Mutations in a minibinder against a DUF4031 domain-containing protein

The target is a DUF4031 domain-containing protein.

Target sequence: MAVYVDDMKWPFKGMVMCHMLADTTEELHAMAALLGMERRWVQYPGTPKEHYDIPMQRRVLAVEAGAIEVNWRFVVGLIRSRRDDAT

Starting binder sequence: MSMEEIIEKYKRKAREMARKYGIDPSDEELDRIYNRLKDKYTRMALERFGPDASPEEIQSFIGFQIVTYFIL

Co-folded model of the target and the binder:
């Protein structure tokens, strides 16, 4: 249903890094592919915290393609909800 | 800057970022998680960002992974 990009700002190699998550693994990988990211870069695949680490340039493109900007509290809540469902 | 200084720099930056999210890991926790994550994320940094990534770039990427470990 939706793809999310968080508000973390980690400086790295002249870039600023954050996280990208989604409601489903299929939505996550579809957006990642649209952004030109390789599947092997996914973090924690098959778990509630499955995500990609993305730079701000990719974050801008994700938002233009319909990703939702969220804060850390939202991301923690999403992951917690997934853990509850997976139990 | 020595390798040790670079490693400690990015462990401190990871701790500082985690504190913004209300998480204050101890020096022992930081060292333990750093050692757990360093080999995987050194390899990933070289694969994703190029085999000539500098020590500072590698340690920065590991720092990001430490913060992620604690907040997610």
């Amino acid at each position: 249903m939706a793809v999310y990009v968080d508000d973390m700002k980690w400086p790295f190699k002249g870039m600023v890094m954050c996280h990208m998550l989604a409601d489903t693994t299929e939505e996550l990988h579809a957006m990642a592919a649209l952004l030109g990211m390789e599947r092997r870069w996914v973090q924690y695949p098959g778990t509630p915290k499955e995500h990609y680490d993305i730079p701000m340039q990719r974050r801008v493109l994700a938002v233009e393609a319909g990703a939702i900007e969220v804060n850390w509290r939202f991301v923690v809540g999403l992951i917690r909800s997934r853990r509850d469902d997976a139990t | 800057m020595s390798m040790e200084e670079i490693i400690e720099k990015y462990k401190r930056k990871a701790r500082e970022m985690a504190r913004k999210y209300g998480i204050d890991p101890s020096d022992e926790e930081l060292d333990r998680i750093y050692n757990r994550l360093k080999d995987k994320y050194t390899r990933m940094a070289l694969e994703r960002f190029g085999p000539d990534a500098s020590p500072e770039e590698i340690q920065s990427f590991i720092g990001f992974q430490i913060v992620t470990y604690f907040i997610l």

All structures are computed models, and all binding outcomes are predictions drawn from them rather than measurements.

(1) Methionine in place of binder Glu57: predicted binding deteriorates versus the parent, the best design so far and here the starting sequence. The glutamate lies against target Lys13 and forms a salt bridge with it. The methionine instead meets target Trp10 and Phe12, and the binder sits differently on the target. A hydrophobic side chain here may draw the third helix into a less favorable arrangement. The mutation is dropped.

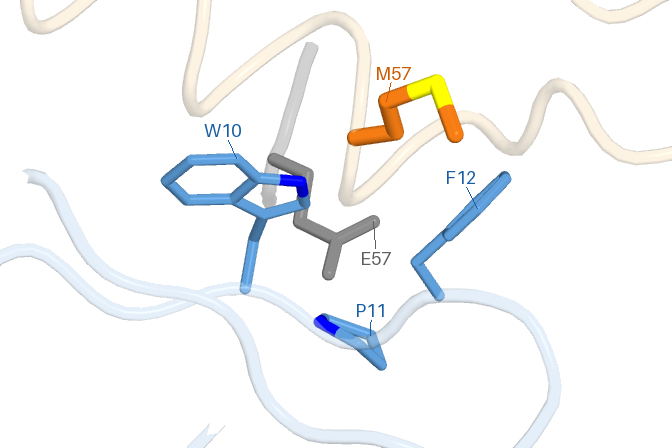
Methionine (orange) in place of binder Glu57 (gray), with target Trp10, Pro11 and Phe12 in blue. In every panel, a dashed line is a polar contact in that particular model; some don't hold up in repeat predictions, and the text doesn't count them.

(2) With methionine in place of binder Arg48 and leucine in place of Thr68, predicted binding weakens sharply. In the parent, Arg48 rests on target Trp41 and hydrogen-bonds to the backbone of target Asp53, while Thr68 touches and hydrogen-bonds to target His19. Neither replacement can reproduce those bonds, but the complex cannot be modeled reliably and the two effects cannot be separated. The parent stays.

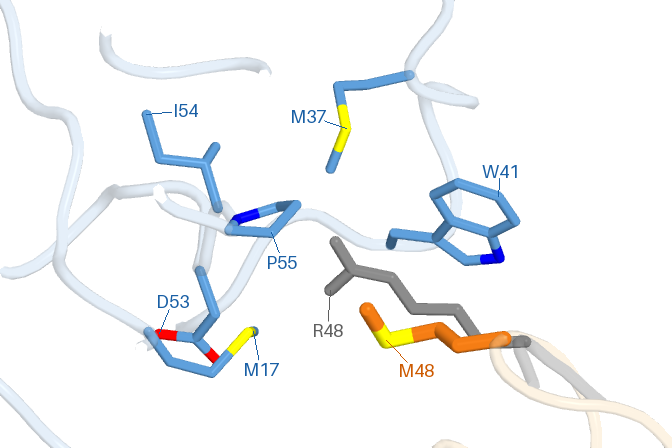
Methionine in place of binder Arg48, near target Trp41, Asp53 and Pro55.

(3) As a result of isoleucine in place of binder Met17, predicted affinity toward the target falls. From the first helix, the methionine reaches both target Met8 and Trp10, whereas the isoleucine touches only Trp10. The shorter, branched side chain probably cannot span this hydrophobic patch, and methionine is retained.

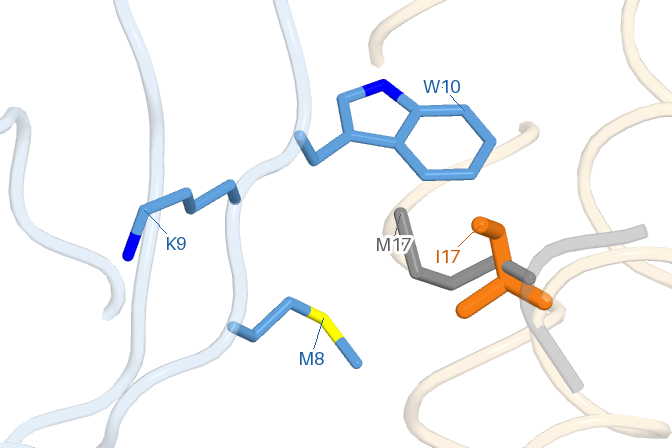
Isoleucine in place of binder Met17, with target Met8, Lys9 and Trp10.

(4) The consequence of leucine in place of binder Tyr41 is greatly weakened binding in the model. The tyrosine, on the second helix, lies against target Gln43 and hydrogen-bonds to it, while the leucine finds no lasting contact. Elsewhere, binder Phe49 leaves target Lys13, and the backbone of binder Glu47 gains a hydrogen bond to target Arg40. The position appears to need the reach and polar tip of tyrosine, which is kept.

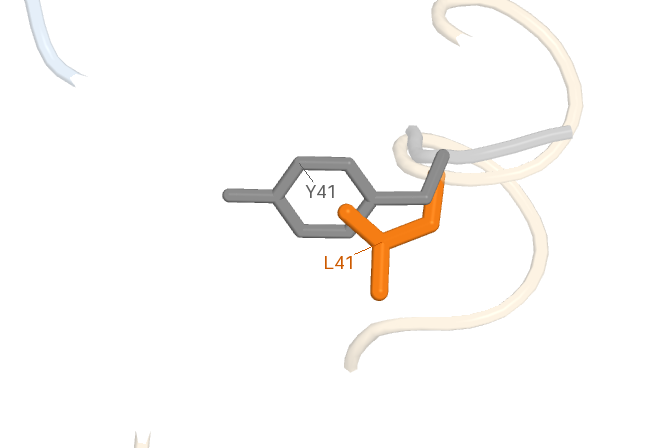
Leucine in place of binder Tyr41.

(5) The modeled complex suggests that isoleucine in place of binder Val67 loosens binding. Both side chains touch target Met8 and Trp10, so the added carbon finds no new partner, and the salt bridge from binder Glu57 to target Lys13 disappears. The extra bulk may nudge the third helix, although the contacts do not establish a cause. Valine remains.

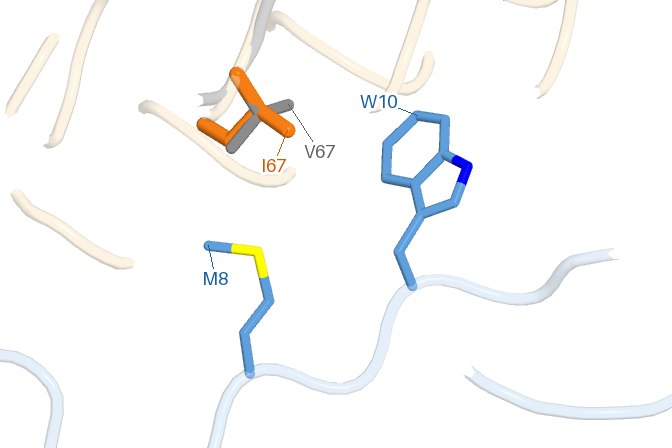
Isoleucine in place of binder Val67, beside target Met8 and Trp10.

(6) The binder with lysine in place of Glu57 is expected to bind the target about as avidly as the parent. The lysine rests on target Phe12, the salt bridge to target Lys13 is gone, and binder Phe49 also loses touch with that residue. The salt bridge thus seems dispensable, and its loss alone is unlikely to explain designs 1 and 5. The parent is unchanged.

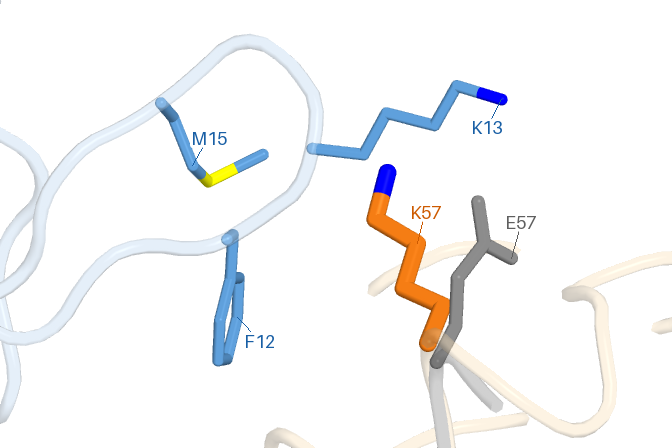
Lysine in place of binder Glu57, with target Phe12, Lys13 and Met15.

(7) Aspartate in place of binder Glu47 and alanine in place of Gly63: predicted binding improves over the parent. The shorter acid keeps the salt bridge to target Arg40 and adds a hydrogen bond to target Trp41. Alanine, which generally favors helices more than glycine does, settles against target Trp10, which the glycine only grazes. Binder Ser60 loses its hydrogen bond to the backbone of target Pro11. Either mutation or both could supply the gain, and both are carried forward.

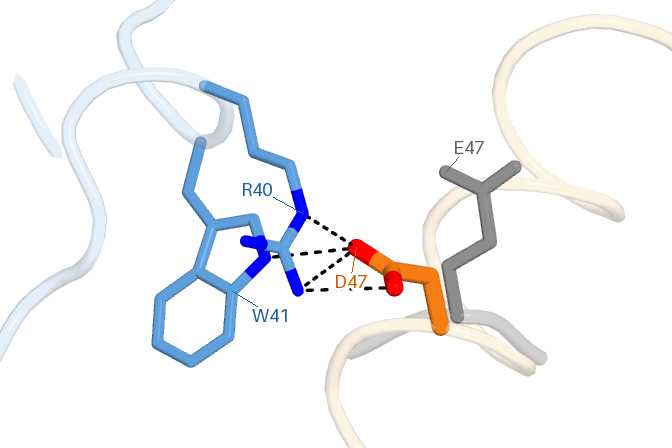
Aspartate in place of binder Glu47, with target Arg40 and Trp41.

(8) With glutamate in place of binder Gln65, predicted binding weakens severely. The glutamine hydrogen-bonds to target Asp53. Glutamate has nearly the same shape but lacks the amide donor and would set one negative charge beside another. Repulsion is a likely cause, though no dependable complex emerges to show it. The mutation is discarded.

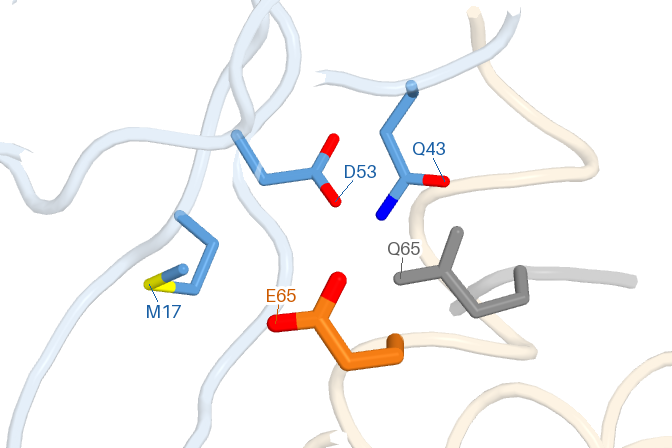
Glutamate in place of binder Gln65, near target Met17, Gln43 and Asp53.

(9) As a result of glutamine in place of binder Leu72, much of the predicted affinity is lost. In the parent, this terminal leucine nestles against target His19, Val75 and Ile79. With glutamine, the placement of the binder becomes uncertain. A polar amide presumably suits this largely hydrophobic surface poorly, and leucine stays.

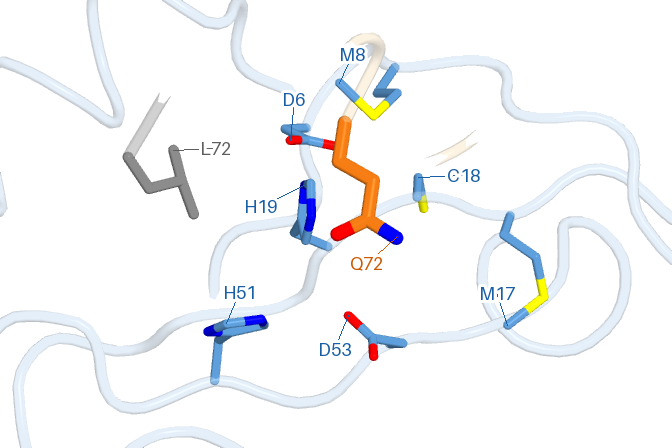
Glutamine in place of binder Leu72, with target residues including His19, His51 and Asp53.

(10) The computed consequence of valine in place of binder Ile71 is weakened binding. Valine still touches target Met8 and Trp72, but the hydrogen bond from the binder backbone at this position to Trp72 is lost. The larger isoleucine may hold the end of the helix where that bond can form. The parent is retained.

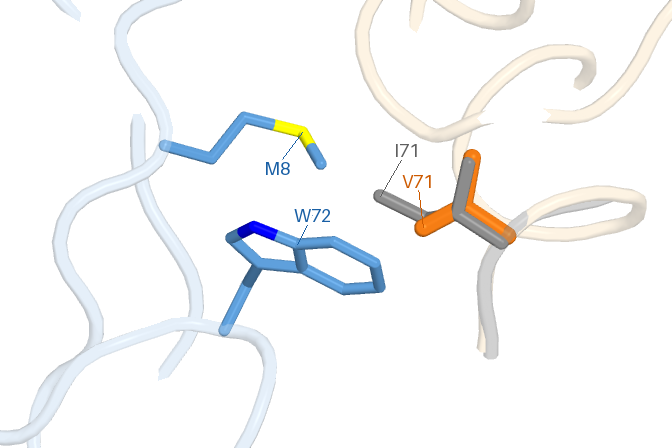
Valine in place of binder Ile71, beside target Met8 and Trp72.

(11) The modeled complex suggests that asparagine in place of binder Ser60 tightens binding. The serine hydrogen-bonds to target Trp10 through both side chain and backbone, and touches target Phe12. Asparagine gives up the backbone bond but keeps the other contacts, lies against Trp10, and restores the hydrogen bond to the backbone of target Pro11. Its longer side chain seems to fit this strand more fully. This design becomes the parent.

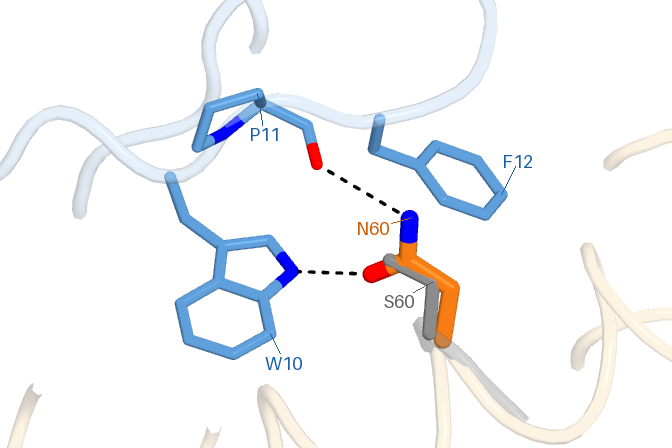
Asparagine in place of binder Ser60, with target Trp10, Pro11 and Phe12.

(12) The binder with tyrosine in place of Thr68 and tryptophan in place of Ile71 is predicted to bind far less avidly than the parent. There, Thr68 hydrogen-bonds to target His19, and Ile71 engages target Trp72 through side chain and backbone. The mutant has no well-defined bound arrangement. Two large rings about a helical turn apart may crowd the interface, though neither can be blamed individually. Both are dropped.

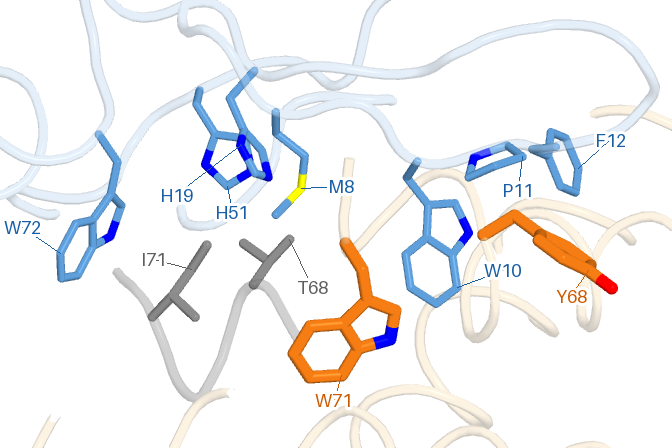
Tyrosine in place of binder Thr68 and tryptophan in place of Ile71, near target Met8, His19 and Trp72.

(13) Lysine in place of binder Tyr21 and methionine in place of Arg48: predicted binding deteriorates greatly. The lysine keeps the tyrosine's contacts with target Met8 and Trp72. The methionine stays on target Trp41 but lacks the arginine's hydrogen bond to the backbone of target Asp53. Binder Phe49 and Phe61 part from target Lys13 and Phe12, respectively, and binder Ile71 loses its backbone bond to Trp72, while binder Phe64 gains contact with target Cys18. Together with design 2, this casts suspicion on the loss of Arg48 without isolating it. Neither mutation is kept.

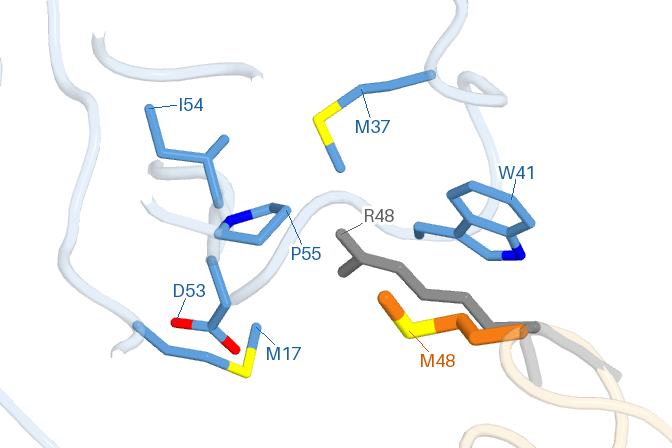
Methionine in place of binder Arg48, with target Met37, Trp41 and Asp53.

(14) With phenylalanine in place of binder Met17 and arginine in place of Ile71, modeled binding weakens drastically. In the parent, these positions touch target Trp10 and Trp72, respectively; the new contacts cannot be assigned with confidence. A rigid ring replacing a flexible chain, a charge entering a hydrophobic site, or both may be responsible. The parent stands.

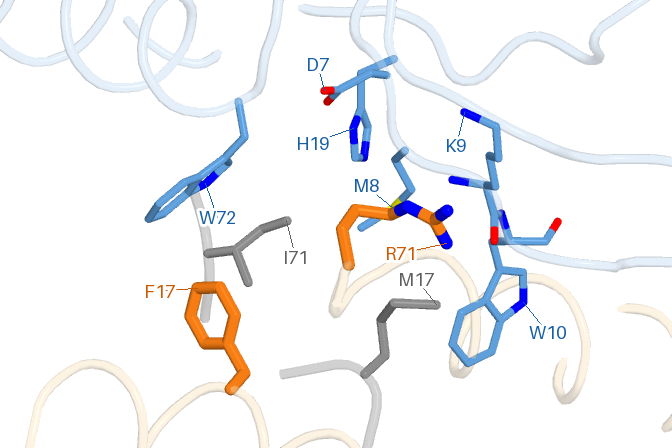
Phenylalanine in place of binder Met17 and arginine in place of Ile71, near target Met8, Trp10 and Trp72.

(15) As a result of tryptophan in place of binder Phe61, predicted affinity is gained. The phenylalanine touches only target Phe12, whereas the tryptophan also extends to target Met17 and Asp53. The larger ring probably fills space left open by the smaller one while preserving the aromatic contact. The mutation is carried forward.

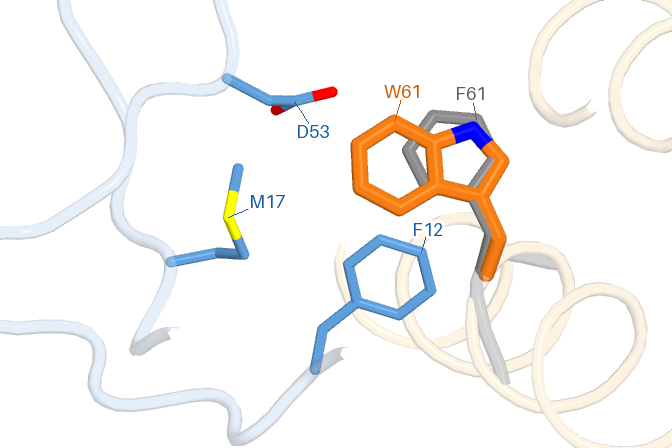
Tryptophan in place of binder Phe61, with target Phe12, Met17 and Asp53.

(16) The predicted consequence of serine in place of binder Ile71 is much weaker binding. The isoleucine lies against target Trp72 and bonds to it through the backbone, while the serine design yields no trustworthy complex. Read alongside the milder loss with valine, this suggests that the site needs sufficient hydrophobic bulk. Isoleucine is retained.

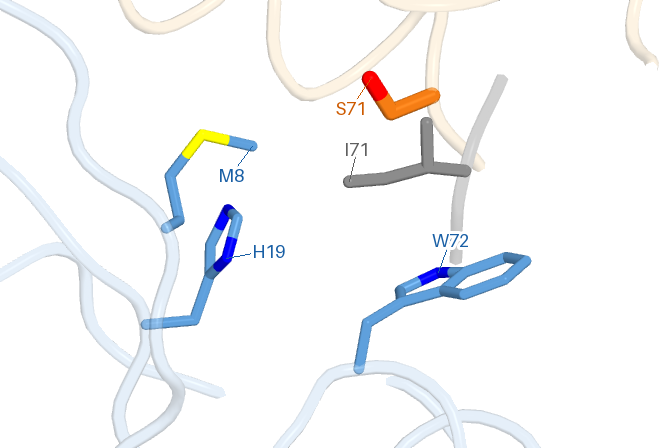
Serine in place of binder Ile71, near target Met8, His19 and Trp72.

(17) The modeled complex suggests that phenylalanine in place of binder Ala63 loosens binding. Like alanine, it touches only target Trp10, and binder Leu72 gains a contact with target His51. These contacts do not explain the decline, although the ring may be too large for the space beside Trp10. Alanine stays.

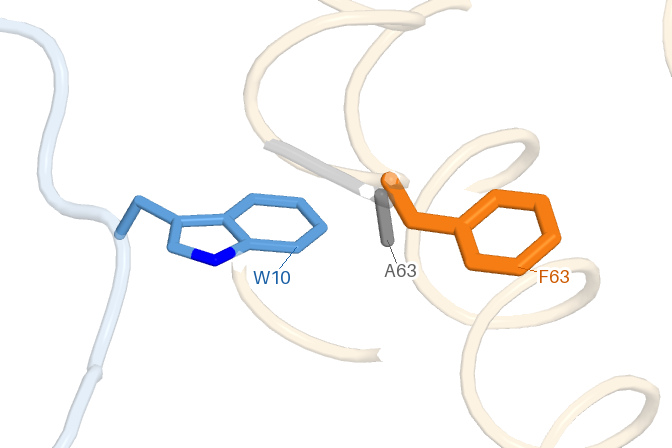
Phenylalanine in place of binder Ala63, beside target Trp10.

The best binder overall is design 15, which is predicted to bind far better than the starting sequence. It carries aspartate in place of Glu47, asparagine in place of Ser60, tryptophan in place of Phe61 and alanine in place of Gly63.

Final binder sequence: MSMEEIIEKYKRKAREMARKYGIDPSDEELDRIYNRLKDKYTRMALDRFGPDASPEEIQNWIAFQIVTYFIL

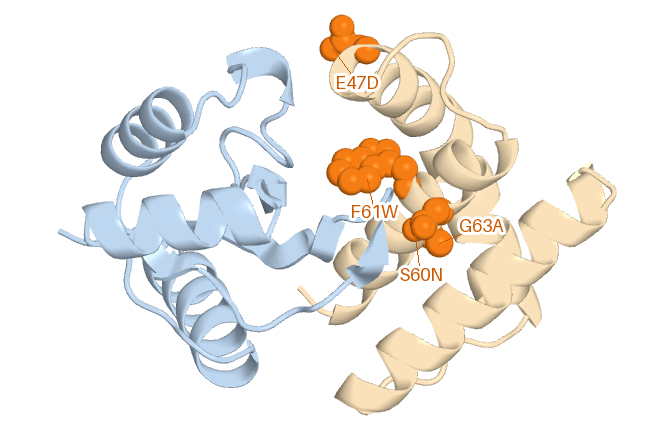
The final complex, with the target in pale blue, the binder in pale orange and the side chains that differ from the start as orange spheres.

The predictions favor a binder whose third helix fits closely over target Trp10, Phe12 and Met17. This fit draws on a hydrogen-bonding amide at binder position 60, a large aromatic at 61, and compact hydrophobic residues at 63 and 67, where alanine and valine fare better than the larger residues tried. Binder Phe64 also contacts this region broadly, but is never varied. Toward target Met8, Trp72 and Ile79, the models prefer a flexible methionine at binder position 17, isoleucine at 71 and leucine at 72.

The favored polar contacts join binder Tyr41 to target Gln43 and the neutral amide of binder Gln65 to target Asp53. Paired mutations give less direct support to binder Asp47 at target Arg40 and Trp41, binder Arg48 at the backbone of target Asp53, and binder Thr68 at target His19. Binder position 57 accepts either charge, but fares worse with methionine. The single mutations the predictions most strongly disfavor are leucine at binder position 41, an acid at 65, and polar residues at 71 or 72.